# Designing a minibinder for a DUF2797 domain-containing protein from Acidilobus

Target sequence: MITVGATRAILRLVKQRIGEPALRKVEPPKGFLFVTSQESVDIVTYPASLDYLLVQPEGYSDVFKYTSELKIAQEPWQSYCQWHNGPLDEADDPLKRLYCPVAAEGFCSKHRRSERAIYTLCLDSRSEKALEACKYIDSVVKGEYVVYMLDYGGDKPKVGATRKFRLLERIAEQPHVVATVIMEVDSLLAARKAEMRISSSGIAVESWRHKLLNAQDHYFASLRLSEAASKASKLLGVQWDNKLFSIVSQDFISMRPRVVDAESLVDKSLIPWASWGGFIMFKDSGGSLVAVKSSQLMHKNSLIVDLGST

Starting binder: GRAQLERDLRRAWRIYLKNQAVLREEGLATPANVGLARRMYLRERARIVRRFERENGLRVSLAYVESFER

Backbone model:
Amino acid sequence: MITVGATRAILRLVKQRIGEPALRKVEPPKGFLFVTSQESVDIVTYPASLDYLLVQPEGYSDVFKYTSELKIAQEPWQSYCQWHNGPLDEADDPLKRLYCPVAAEGFCSKHRRSERAIYTLCLDSRSEKALEACKYIDSVVKGEYVVYMLDYGGDKPKVGATRKFRLLERIAEQPHVVATVIMEVDSLLAARKAEMRISSSGIAVESWRHKLLNAQDHYFASLRLSEAASKASKLLGVQWDNKLFSIVSQDFISMRPRVVDAESLVDKSLIPWASWGGFIMFKDSGGSLVAVKSSQLMHKNSLIVDLGST
Amino acid sequence: GRAQLERDLRRAWRIYLKNQAVLREEGLATPANVGLARRMYLRERARIVRRFERENGLRVSLAYVESFER
Repeated sequence: MITVGATRAILRLVKQRIGEPALRKVEPPKGFLFVTSQESVDIVTYPASLDYLLVQPEGYSDVFKYTSELKIAQEPWQSYCQWHNGPLDEADDPLKRLYCPVAAEGFCSKHRRSERAIYTLCLDSRSEKALEACKYIDSVVKGEYVVYMLDYGGDKPKVGATRKFRLLERIAEQPHVVATVIMEVDSLLAARKAEMRISSSGIAVESWRHKLLNAQDHYFASLRLSEAASKASKLLGVQWDNKLFSIVSQDFISMRPRVVDAESLVDKSLIPWASWGGFIMFKDSGGSLVAVKSSQLMHKNSLIVDLGST
Repeated sequence: GRAQLERDLRRAWRIYLKNQAVLREEGLATPANVGLARRMYLRERARIVRRFERENGLRVSLAYVESFER
């Protein structure tokens, strides 16, 4: 059922279009020396752009592609159950999903024990309960997983685990200069344990605060990440393939939008313009570009959209 | 021999100093990058020393190696 005019909606996904990769050779700064012969670093670079926002009108399970003008709704925002009927073990078309229409933090009582909720529990905690969740998923879902590392200029790289089919999207959702895959496995438990071993050893951390950093350097980020990846692979007894990649949004890089809190944008007419690193960039009616953390808006009735418009 | 060890250690140290200077000049002398350049030096220093020790059946003291860091 389509409502004429503005409707309150839940943001469910910020969908990226990831294009054809290209090899980028990154050189050291002039005058930097090596004792070895290697002077440049190869990075496989994937261009990314915002494809659409996936929005769910309040009270409905259906979702819609949205690329048009919207507003940020007045606070407070109600959280909604994160469950949807998409498969856990393979890529799907997000536009064909049905989402739970029930208000809840995380997962509602009906979906708290769903495979999707249990999968989320496995990845969120270091507890024995979380590890049992990983074992359960392995017993009921046949999946492929990757353990990856990212660098973004901090003291340590980030380590993570995700489903193999989602790797590029997962990396695009996080601030990063370069990324690499440490291992591929067919066990979620094995992936989670490898992630935990890497973080417990002090090689990497499991989480960062998401920020847009002004000064980034691909060359040194690549060297630092390569060093960390070598240590991680030795720790785990696996062979690292030395492949570095990056997901790049030219709009974010060239525009460097001001980051604001989402509540500062209430009642403004906004156009979704770009997305990268867990941020959404909006263009306001005056042509100014601002960015917000997507997590401030996700799985909440944070948007006002016009779905009756064609 | 010993002369080669000393040349290699001096060269490694000079490279380290140059790299730290380049980081400062380029505005890239963050703790992470300064640490990286230092670790690159320490690995090369260790490689030089271990090669000498292997080829000559000797051990080289840390104090001797550090004497070239001037």

All structures and binding changes described here are computational predictions, not experimental observations.

## The binder's second helix and adjoining loop

The first candidate changed the binder's Arg39 to Ile and was predicted to diminish binding relative to the template, the best design so far, here the starting binder. Arg39, in the second helix, had rested against the target's Glu227 and formed a salt bridge with it, despite the like charge of nearby target Lys231. With Ile, the binder could not be placed reliably, suggesting that the bridge outweighed that repulsion.

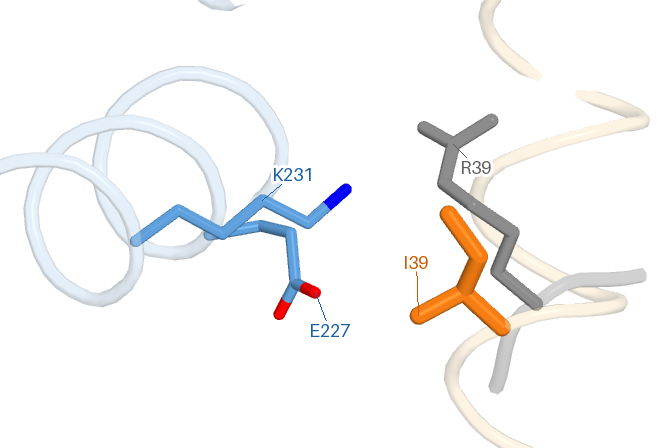
Arg39 to Ile near Glu227 and Lys231, with the old side chain gray, the new one orange and target residues blue. Dashes in these pictures mark polar contacts in a single prediction; the description keeps to bonds found in a majority of the models.

With Asn33 to Gln and Arg43 to Lys together in the second helix, predicted affinity fell sharply. Asn33 had lain against the target's Phe220 and hydrogen-bonded to its Arg224, while Arg43 had formed a salt bridge with its Glu227. Both substitutions preserved the general chemistry but altered reach and geometry. The binding arrangement became uncertain, and either could have been responsible.

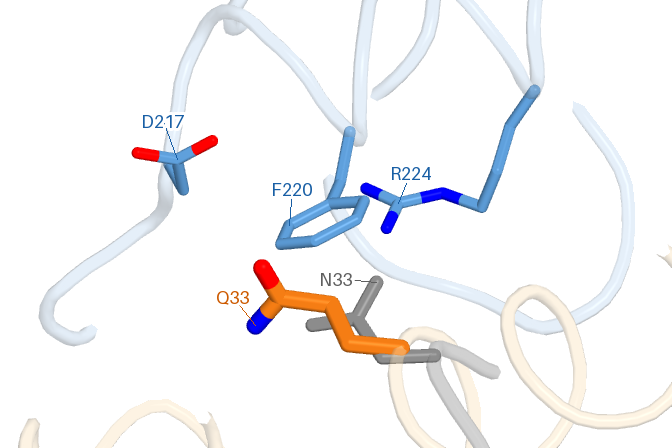
Asn33 to Gln, with the target's Asp217, Phe220 and Arg224.

Changing Glu44 to Met left the modelled interface about as good as before. Glu44, further along the second helix, had leaned on the target's Val35, whereas Met found no lasting partner. The glutamate's contact was apparently worth little, and the template was kept.

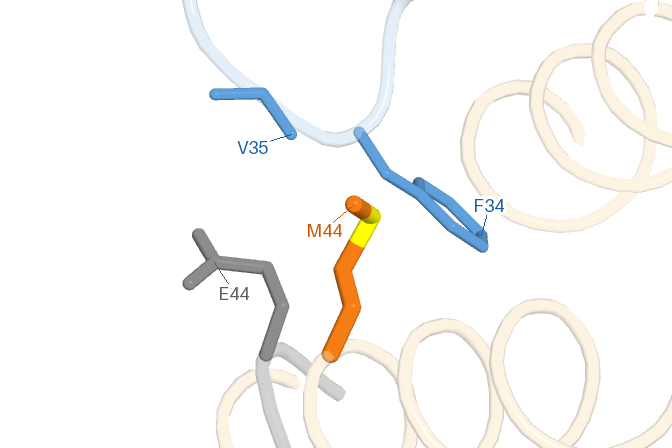
Glu44 to Met, with the target's Phe34 and Val35.

The next candidate combined Asn33 to Met with Leu36 to His, and the modelled interface deteriorated greatly. Met could not reproduce Asn33's hydrogen bond to the target's Arg224. His put a polar ring where Leu36, also in the second helix, had nestled against the target's Phe220, Leu223 and Arg224. No dependable arrangement emerged, and the two substitutions' effects could not be separated.

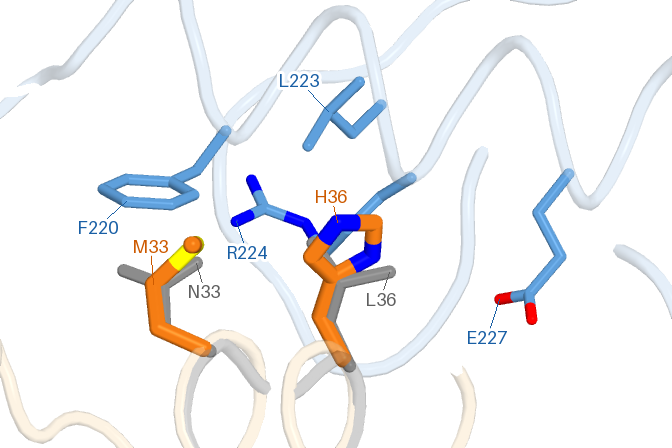
Leu36 to His and Asn33 to Met, laid onto the template's pose, with the target's Phe220, Leu223, Arg224 and Glu227.

Leu28 to Asp, paired with Arg43 to Thr, was predicted to diminish binding. Leu28, in the loop between the binder's helices, had covered the target's Asp217 and Phe220, so Asp could have brought two negative charges together. Thr lacked the length and charge for Arg43's salt bridge to the target's Glu227. Both explanations remained tentative, since the binder's position was unresolved.

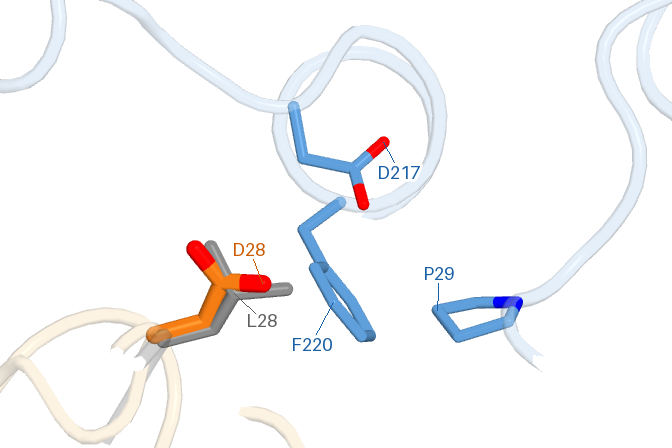
Leu28 to Asp, with the target's Pro29, Asp217 and Phe220.

Predicted affinity also fell for Arg11 to Glu with Asn33 to Asp. Arg11, in the first helix, had only grazed the target's Val35, while Asn33 had engaged the target's Phe220 and Arg224. Asp might seem a natural partner for arginine, but the target's acidic Asp217 was also nearby. Without a trustworthy model of the complex, neither substitution could be singled out, and the starting binder remained the template.

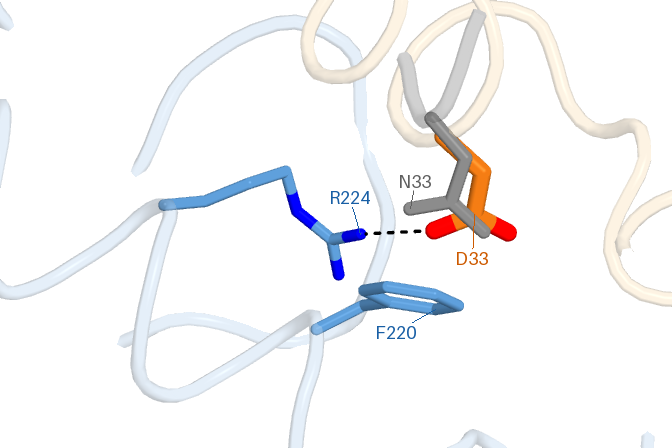
Asn33 to Asp, with the target's Phe220 and Arg224.

## Facing the target's loops

Gly35 to Arg together with Glu44 to Asp raised predicted affinity substantially, and this candidate became the template. In the second helix, Gly35 had had no regular partner, whereas Arg just reached the target's Asp155. Arginine also generally suits a helix better than glycine. The shorter Asp44 still touched the target's Val35.

Elsewhere, the binder's Arg11 settled against that valine and hydrogen-bonded to its backbone, while Arg39 lost its packing against the target's Glu227 but kept the salt bridge. The pair may have shifted how the binder sat, though this candidate alone could not divide the credit.

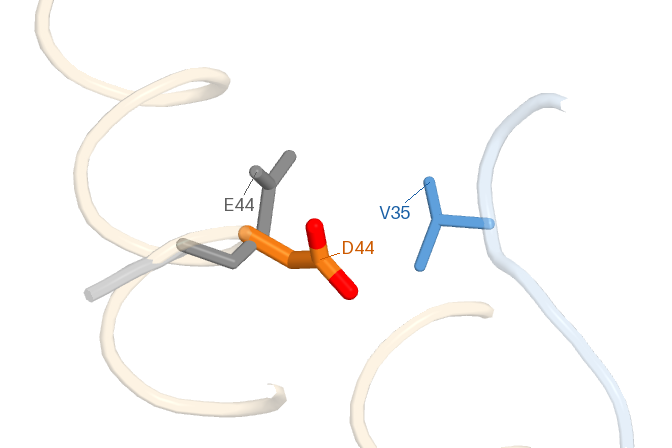
Glu44 to Asp, with the target's Val35.

Ala32 to Pro made no appreciable difference to predicted binding and was not carried forward. Ala32, early in the second helix, had touched the target's Arg224, and Pro added contacts with the target's Gly154 and Asp155. Proline is often tolerated near the start of a helix, but the wider contact brought no evident benefit.

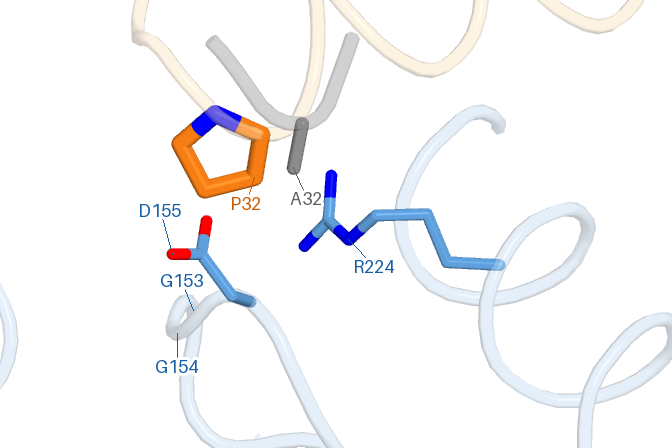
Ala32 to Pro, with the target's Gly153, Gly154, Asp155 and Arg224.

For Ala37 to Val, the modelled interface improved, giving a new template. Ala37, in the second helix, had made no consistent contact, while the larger Val reached the target's Phe32, probably filling space beside the aromatic ring. The binder's Asn33 also gained a hydrogen bond to the target's Asp217, although its Leu23 lost contact with Phe32.

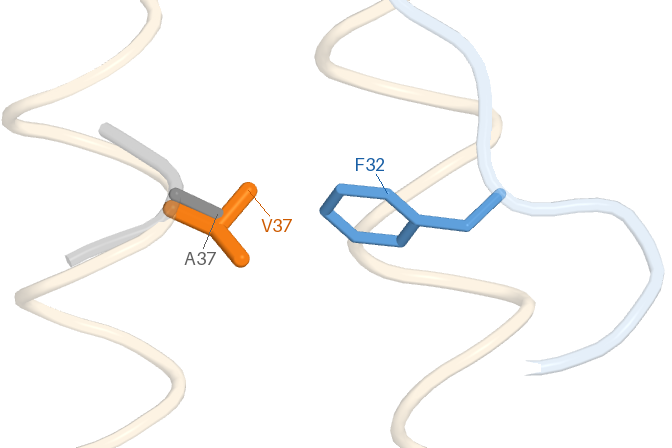
Ala37 to Val, with the target's Phe32.

## The binder's first helix

Changing Asn19 to Met was predicted to diminish binding severely. Asn19 had rested on the target's Phe32 and hydrogen-bonded to the backbone of its Leu33. Met suited the nonpolar neighbours but could not replace the amide's bond, and the binder no longer had a well-defined placement. That bond probably helped align the helix with the target's loop.

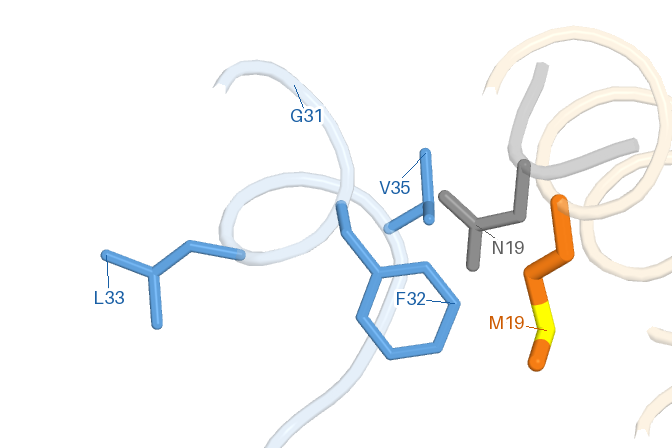
Asn19 to Met, with the target's Gly31, Phe32, Leu33 and Val35.

Leu23 to Ile was predicted to boost binding and was adopted into the template. Leu23 had by then been touching only the target's Phe220, whereas Ile touched both Phe220 and Phe32. The two side chains have the same size, so the gain probably came from shape, with Ile's earlier branch fitting the two rings better.

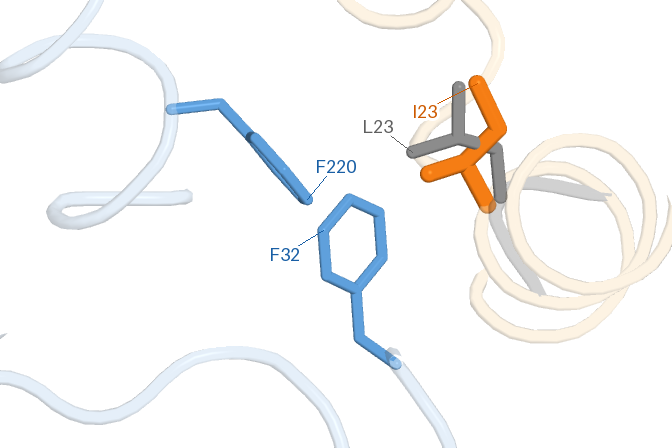
Leu23 to Ile, with the target's Phe32 and Phe220.

## Around the target's Val35, Asp155 and Phe32

When Ile48 was changed to Glu, predicted affinity fell. At this position in the second helix, both side chains merely brushed the target's Val35, so the contacts did not explain the decline.

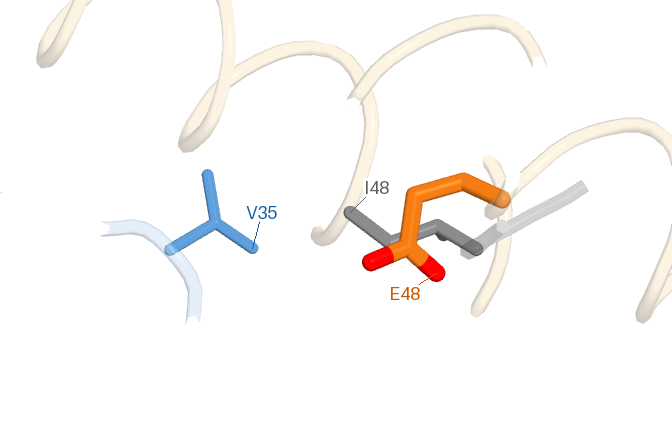
Ile48 to Glu, with the target's Val35.

The modelled interface deteriorated with Arg35 to Phe. In the current template, the binder's Arg35 had formed a salt bridge with the target's Asp155. Phe found no stable contact, and the binder's Asn33 lost its hydrogen bond to the target's Asp217. A long, positive side chain apparently suited this acidic spot better than an aromatic ring.

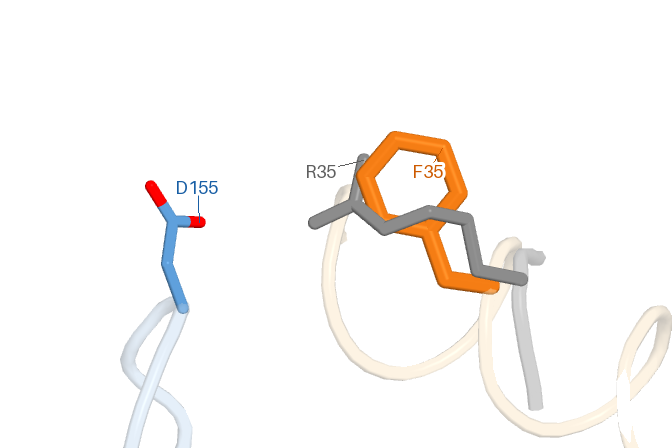
Arg35 to Phe, with the target's Asp155.

A candidate carrying Arg11 to Lys and Val37 to Met showed a steep fall in predicted affinity. Lys lost Arg11's hydrogen bond to the backbone of the target's Val35 and scarcely touched that residue. Met kept Val37's contact with the target's Phe32 and also reached Phe220, but the binder's Ile23 lost Phe32 and its Asn33 lost the bond to target Asp217. Crowding by Met, the missing backbone bond, or both could have been the cause.

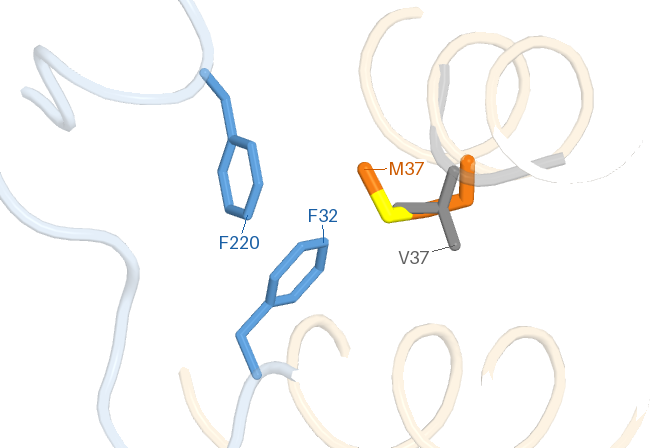
Val37 to Met, with the target's Phe32 and Phe220.

Returning Val37 to Ala was predicted to diminish binding greatly. Val had pressed against the target's Phe32, while Ala again made no persistent contact. This agreed with the earlier gain from Val and suggested that a lone methyl group left the space underfilled.

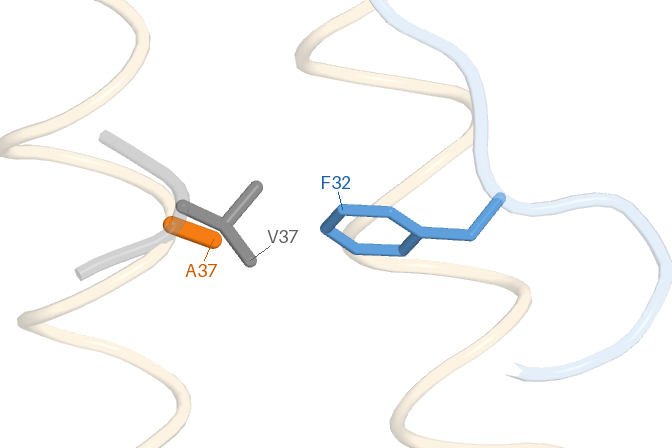
Val37 to Ala, with the target's Phe32.

With Asp44 to Glu, the modelled interface deteriorated markedly. Both acids touched the target's Val35, but the binder's Met40 lost its contact with the target's Leu223. The extra methylene may have disturbed how the second helix sat, although the local contacts hardly accounted for so large an effect. This reversal isolated Asp44's value in the current template. Since Met had earlier done no better than Glu, shortness may have been what mattered.

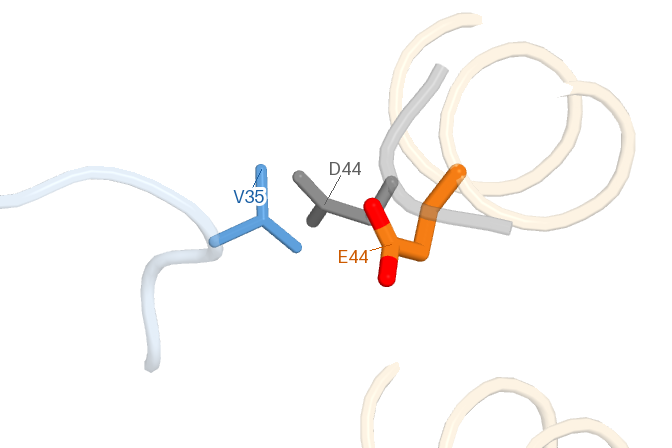
Asp44 to Glu, with the target's Val35.

Arg11 to Asn combined with Asp44 to Glu lowered predicted affinity drastically. The short Asn lost both Arg11's packing on the target's Val35 and its backbone hydrogen bond. Glu44 still touched that valine, and the binder's Met40 again lost the target's Leu223. Because Asp44 to Glu alone had caused a large decline, the cost of Asn11 remained unknown.

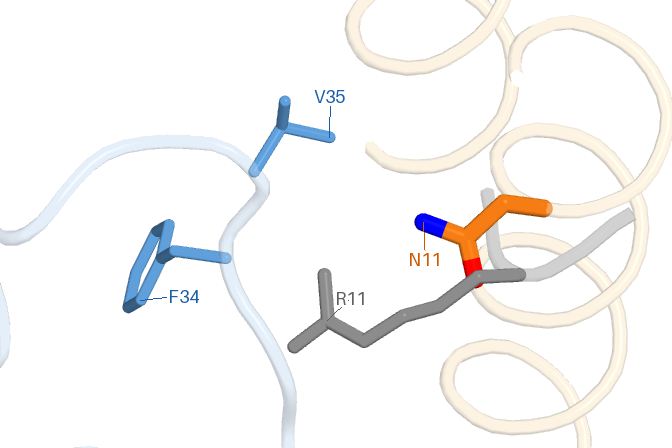
Arg11 to Asn, with the target's Phe34 and Val35.

## The whole interface

The best design carried Leu23 to Ile, Gly35 to Arg, Ala37 to Val and Glu44 to Asp. Its interface was modelled with confidence, and its predicted affinity was far above the starting binder's.

Final binder: GRAQLERDLRRAWRIYLKNQAVIREEGLATPANVRLVRRMYLRDRARIVRRFERENGLRVSLAYVESFER

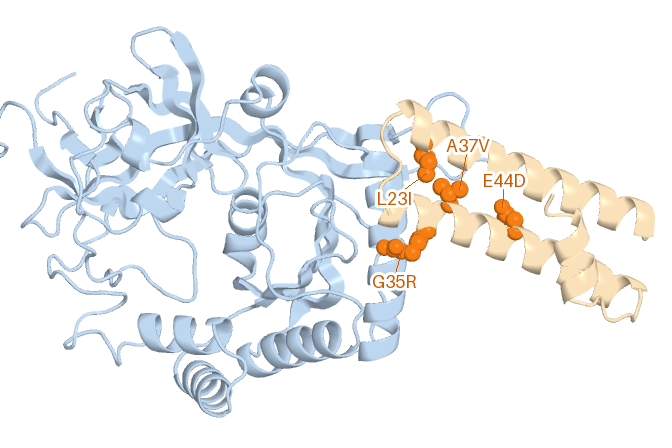
The final complex, with the target pale blue, the binder pale orange and side chains that differ from the start as orange spheres.

## What this target wants from a binder

The predictions favored closely fitted nonpolar side chains over the target's Phe32, Phe220 and Leu223. On the binder, Ile23 did better than Leu, and Val37 better than Ala. The binder's Leu28, Leu36 and Met40 completed this patch, while Ile15, Lys18 and Val22 lined the target's loop from Gly31 to Val35, though none of these was tested alone.

Around that patch, the predictions favored precise polar partners. The binder's Asn19 bonded to the backbone of target Leu33, Arg35 paired with target Asp155, and Arg39 with target Glu227. Short Asp44 was preferred to Glu beside target Val35. The binder's Arg11, Asn33 and Arg43 also looked worth keeping, for the target's Val35 backbone, Asp217 and Arg224, and Glu227 respectively, but they were only changed in pairs.

The predictions argued against trading the binder's Asn19, Arg35 or Arg39 for nonpolar residues, shrinking Val37, lengthening Asp44 to Glu, or placing Glu at position 48. Extra contact alone was not enough: the favored designs added well-fitting side chains while preserving hydrogen bonds and salt bridges.